Designing a nanobody against an antirestriction protein

This site on the antirestriction protein of Aeromonas veronii poses a mixed chemical problem. Its helices present aromatic side chains among polar and charged ones, and the chain ends nearby in an aspartate. A binder has to cover the greasy surface without leaving buried polar groups short of partners. All structures and binding outcomes here are computed, and none comes from an experiment.

Target sequence: MLSIRGGSWEYCEDSLTGTWYMRPVDTSQSIHIAVFGNFFDEKVSPDAAGVIVTLFALNTLCYRFQNEPKVFEAFERLKEFAAKHQEGGAIYRAID

Starting nanobody: QVQLQESGGGLVQAGGSLRLSCATSTHILSLYAVAWFRQAPGKEREFVAVLKQRSGRADYANSVKNRFTISRDNAKNTVYLQMNSLKPEDTAVYYCAATYLFPYSYEAGSFNNWGQGTQVTVSS

Predicted complex (target, then binder):
Amino acid sequence: MLSIRGGSWEYCEDSLTGTWYMRPVDTSQSIHIAVFGNFFDEKVSPDAAGVIVTLFALNTLCYRFQNEPKVFEAFERLKEFAAKHQEGGAIYRAID
Amino acid sequence: QVQLQESGGGLVQAGGSLRLSCATSTHILSLYAVAWFRQAPGKEREFVAVLKQRSGRADYANSVKNRFTISRDNAKNTVYLQMNSLKPEDTAVYYCAATYLFPYSYEAGSFNNWGQGTQVTVSS
């Protein structure tokens, strides 16, 4: 189960690849992310939190709209982006 | 779509051992998870074991804990199921399954890529 605090969120896009995600507007503080099924309970940057949350949201959409190529492509692009992220280790621990 | 091919099934006496193999058509680390399911006649597919590819973490159904071991060989793009102390209740068609997604449960519906199955028969 993914748990995250509320707040305002903004759209982010990497113009080079078209990779996108949502992240908290407030970037002043670390965000506590807990994913109980993966034994993940760490603080991360707002940007990393946004990537994690968006990955789970896209994952859920992939299950609900199975074989929808646009949703799956967005999911795969964001995983690739996460692999190159400064906090990629934490992101991948959260989704593992 | 990833292609999965099981092998290693057969007839074995109770108390015996058998190792199943699942060859994948893609690099095994590109998958999120590879799992084994089994289906006895007249029953639904049931979860046996799963191996998460990036972490190497494994989970098992209670009925096979401490008897079955899931493992992999990355160079061969192959996942294995070592089955020890086999019982007649383990008789089933064993299926390899895989997903690129993050399954929220280890039900058969959480996996969208399946092999054709290999028969395991455990005689008393």

At the start, the binder's CDR3 lays Y100, L101, F102 and Y104 against the helices, while K52 and S55 of CDR2 hydrogen-bond to the target's terminal D96. Each variant is made from the best design so far, the incumbent, and compared with it. Changes always refer to the binder.

1. P103W is predicted to impair binding severely. This CDR3 proline only grazes target Y63, yet with tryptophan the nanobody has no reliable placement. So faint a contact cannot explain the loss; the large indole may disturb the loop.

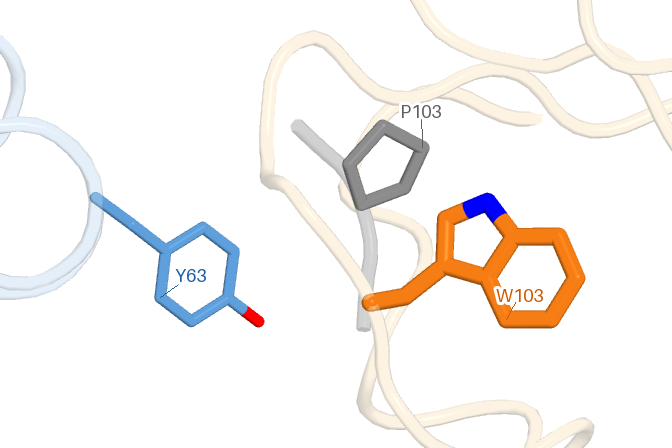
P103W beside target Y63, with the old side chain gray, the new one orange and target residues blue. These views use one predicted model apiece and draw its polar contacts as dashes; only those that persist from model to model count as bonds in the text.

2. Y32A + F102S makes the nanobody far less likely to bind, by the model. Binder Y32 in CDR1 hydrogen-bonds to the backbone of target I95, and binder F102 nestles among target L55, F56, N59, F75, K79 and I95. The variant finds no convincing pose. Emptying that largely hydrophobic pocket is a plausible cause, though the changes are not separated.

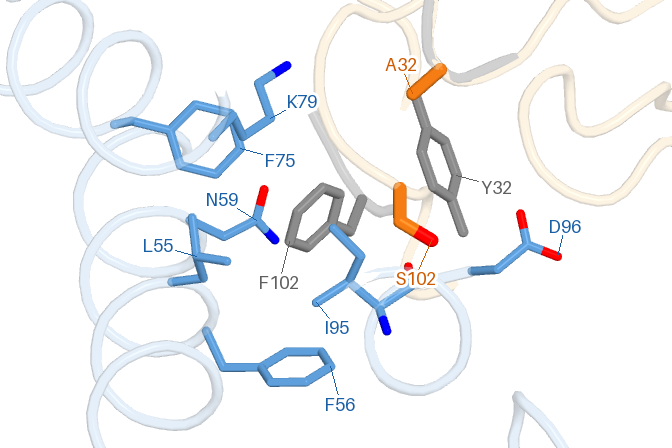
Y32A + F102S laid onto the earlier pose, with target F56, N59, F75 and I95.

3. Y100K + G109S, both in CDR3, is predicted to boost binding. Lysine keeps the tyrosine's packing against target F72 and its backbone hydrogen bond to target K79, and adds a salt bridge to target E76. A hydrocarbon stem with a charged tip seems suited to a ring beside an acid. Position 109 skims target Y63 either way, and binder F102 loses contact with target L55 and F56. Both changes carry forward, with the credit unresolved.

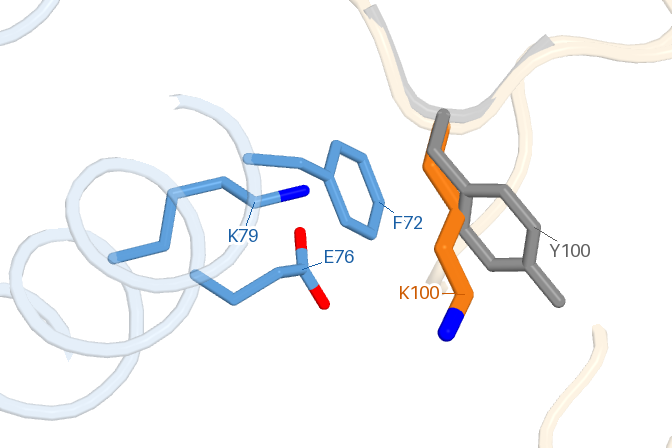
Y100K with target F72, E76 and K79.

4. S55R + K100L sharply diminishes predicted binding. Arginine gives up the serine's hydrogen bond to target D96 and finds no lasting partner. Leucine lies against target F72, E76 and K79 but cannot form the salt bridge. Binder L31 gains contacts, while binder Y104 lets go of target F56. Either change could be responsible.

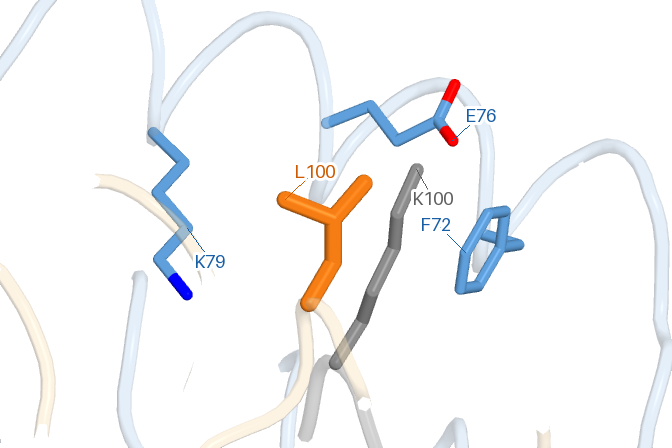
K100L with target F72, E76 and K79.

5. With S55T + P103G, the model makes binding much less likely. The incumbent's hydrogen bond to target D96 and light touch on target Y63 give way to an uncertain pose. Threonine's methyl might crowd its neighbours, or glycine might slacken CDR3.

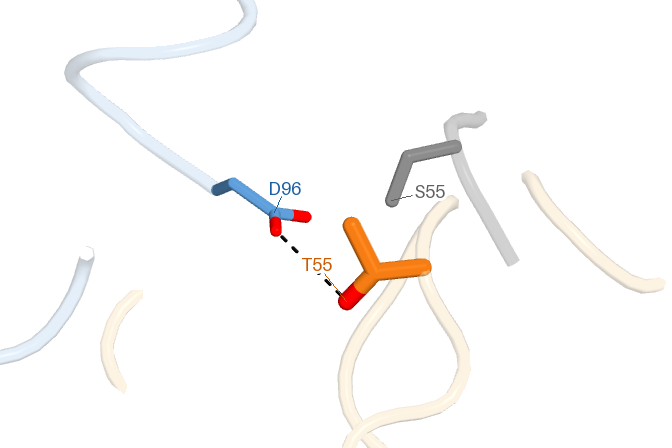
S55T with target D96.

6. N112L leaves predicted binding essentially unchanged. The CDR3 asparagine has no regular partner, and leucine merely brushes target Q66. A salt bridge appears between binder R57 and target D96 without evident benefit, and the incumbent stays.

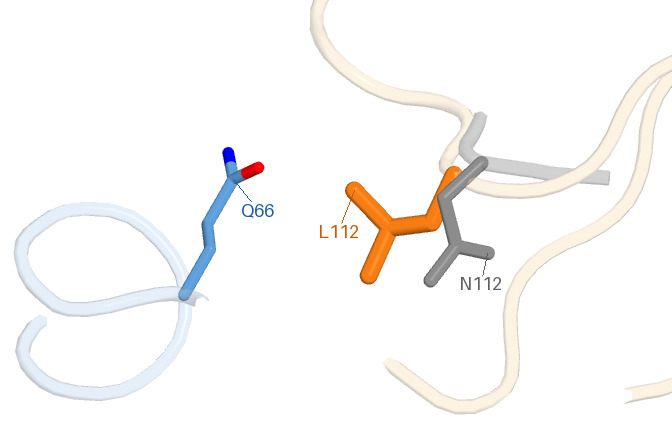
N112L with target Q66.

7. R54M + R57S, in CDR2, is predicted to be neutral. Methionine rests on target Y92 as arginine does, suggesting that this contact needs no charge. Serine at 57 trades packing against target F39 for a glancing contact with target D96. Neither change is kept.

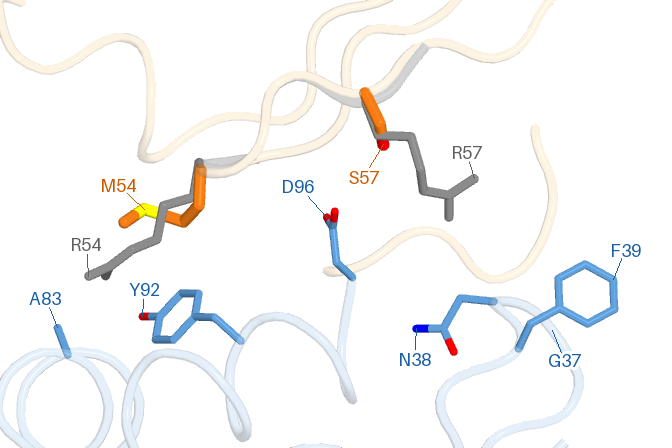
R54M + R57S with target F39, Y92 and D96.

8. F102I + S110Q is predicted to improve binding. Isoleucine keeps the contacts with target N59, F75 and I95, including the backbone hydrogen bond to N59, and exchanges target K79 for F56. Glutamine, further along CDR3, retains the backbone hydrogen bond to target Y63 and now also leans against that residue. Elsewhere, binder Q53 bonds to target K79 and binder R57 pairs with target D96. A better fit at either changed position could explain the gain, and this becomes the incumbent.

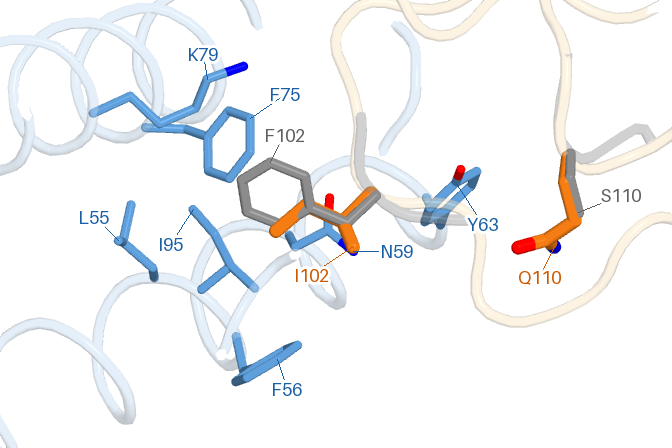
F102I + S110Q with target F56, N59, Y63, F75 and I95.

9. T99D + L101F, in CDR3, greatly impairs modelled binding. Leucine fits among target C62, Y63, F72 and F75, whereas the variant docks differently, its phenylalanine only skimming target N59 and Y63. Position 99 loses its faint contact with target Y63. The ring may be too bulky for the pocket, although the new charge could also be at fault.

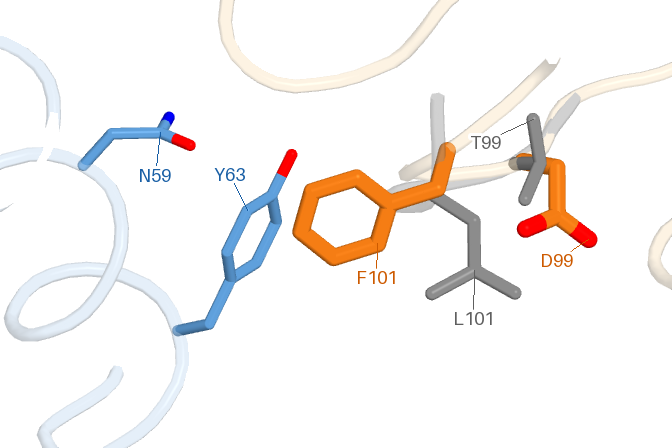
T99D + L101F with target N59 and Y63, the old binder laid onto the new pose.

10. K100G is predicted to diminish binding. The backbone hydrogen bond to target K79 survives, but the packing against target F72 and the salt bridge to target E76 disappear, as does binder R57's pairing with target D96. This lone change argues that a side chain here is useful, through its contacts or by restraining the loop.

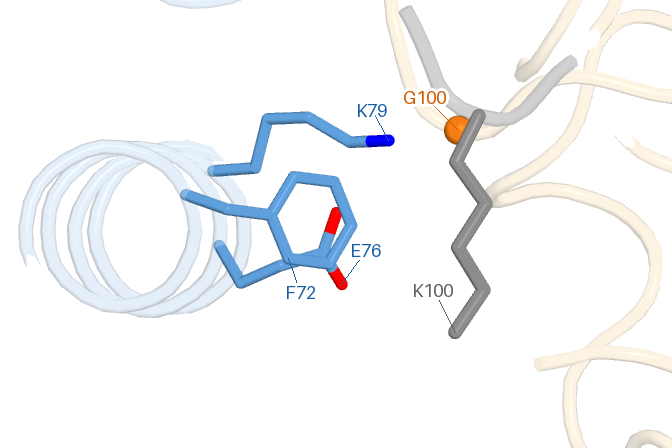
K100G with target F72, E76 and K79.

11. N112L, now on the newer incumbent, makes no appreciable difference to predicted binding. Where asparagine holds nothing steadily, leucine just reaches target Y63. The position looks peripheral, and the change is dropped.

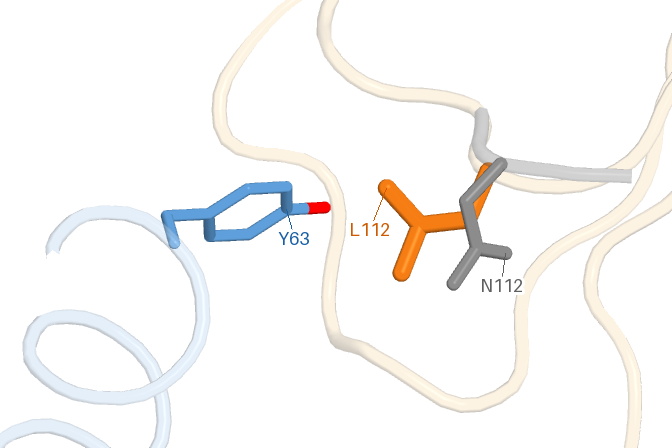
N112L with target Y63.

12. S55K + Y104H is far less likely to bind, by the model. Lysine forfeits the hydrogen bond to target D96. Histidine still bonds to target N59 and touches Y63, but loses the tyrosine's hydrogen bonds to target T60 and the F56 backbone, along with its packing against F56. The shorter ring may lack reach, though the loss at 55 could account for the result.

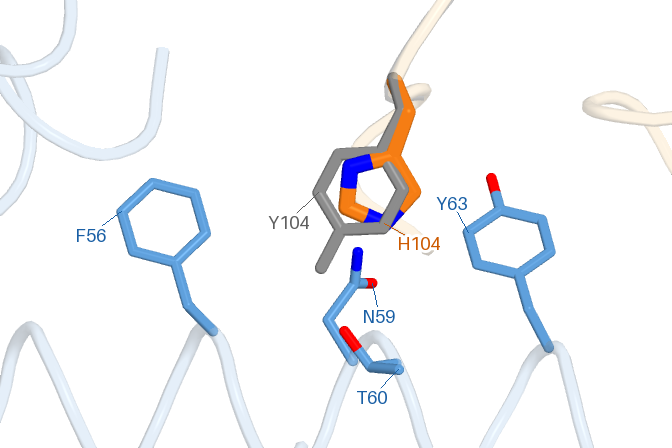
Y104H with target F56, N59, T60 and Y63.

13. L31F + Q110K is expected to impair binding. Position 31 in CDR1 still grazes target K79, and lysine reproduces glutamine's contacts with target Y63. Binder Y104 loses its hydrogen bond to target N59, but the contacts at the changed positions offer no explanation.

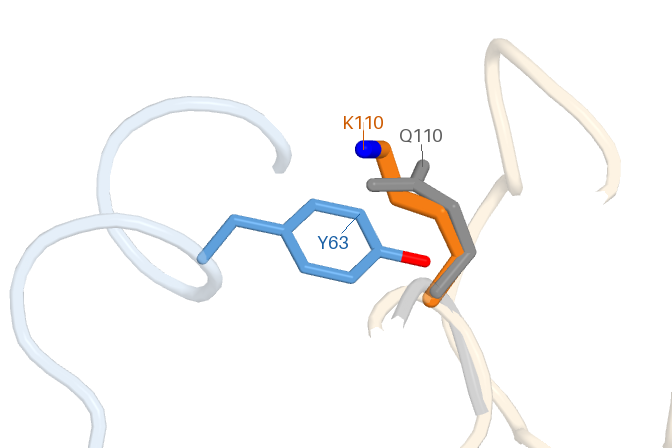
Q110K with target Y63.

14. Y32H boosts predicted binding. By now the tyrosine has no persistent target contact, whereas histidine settles against target D96. A smaller polar ring may fit better beside this acidic terminus. The variant becomes the incumbent despite losing the bond from binder Q53 to target K79 and the salt bridge from binder K100 to target E76, so that bridge appears dispensable.

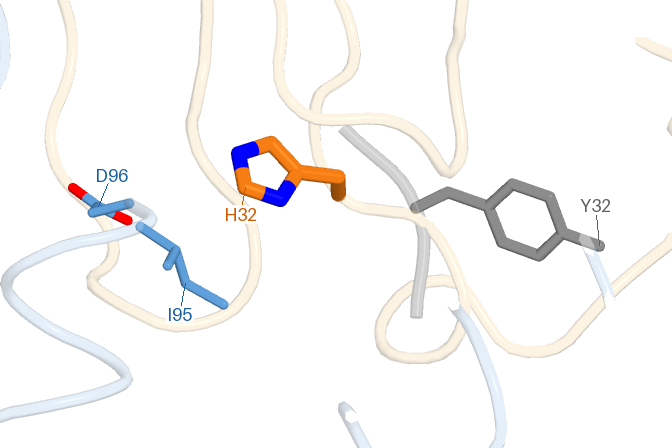
Y32H with target I95 and D96.

15. K100R + Y104R is about as likely to bind as the incumbent, by the model. Arginine at 100 preserves the contacts with target F72 and K79. At 104 it keeps only the packing against target F56, shedding the tyrosine's hydrogen bonds. The contacts do not explain why this costs so little. The incumbent stands.

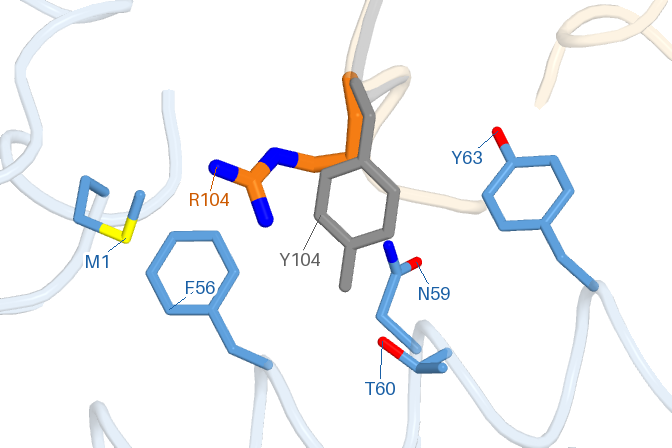
Y104R with target F56, N59, T60 and Y63.

16. P103M + Q110W leaves modelled binding about level. Methionine makes no stable contact in place of proline's slight one. Tryptophan lies against target Y63 without the backbone hydrogen bond, while binder S109 gains a bond and packing there. That may offset losses elsewhere, including binder K52's bond to target D96. Proline thus seems replaceable in this setting, but neither change is adopted.

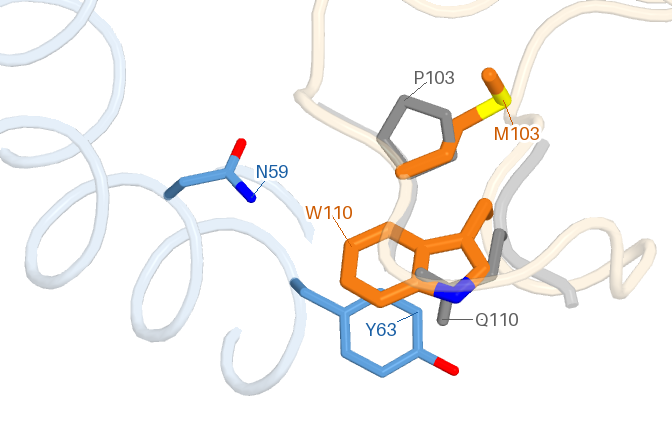
P103M + Q110W with target N59 and Y63.

The best design is variant 14, which carries Y32H + Y100K + F102I + G109S + S110Q. By the model, it is far more likely to bind than the starting nanobody, and its interface is predicted with confidence.

Final nanobody: QVQLQESGGGLVQAGGSLRLSCATSTHILSLHAVAWFRQAPGKEREFVAVLKQRSGRADYANSVKNRFTISRDNAKNTVYLQMNSLKPEDTAVYYCAATKLIPYSYEASQFNNWGQGTQVTVSS

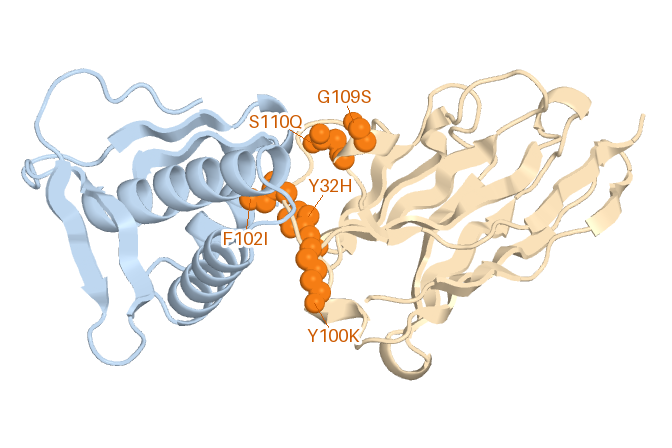
The final complex, with the target pale blue, the binder pale orange and side chains that differ from the start as orange spheres.

Against this target, the predictions favor a CDR3 with aliphatic side chains on the aromatic patch: leucine at 101 against target C62, Y63, F72 and F75, and isoleucine at 102 against target F56, F75 and I95. Around them they favor a long basic residue at 100 over target F72, and glutamine at 110 on target Y63. Tyrosine at 104 supplies hydrogen bonds to target N59 and T60, though arginine is tolerated alongside K100R. At target D96, the preferred binder residues are H32, K52 and S55, while binder positions 54, 57 and 112 look permissive.

The predictions argue directly against glycine at 100 and tryptophan at 103. They also disfavor every variant that replaces binder S55, and those carrying F102S, T99D + L101F or L31F + Q110K, although these warnings all rest on paired changes.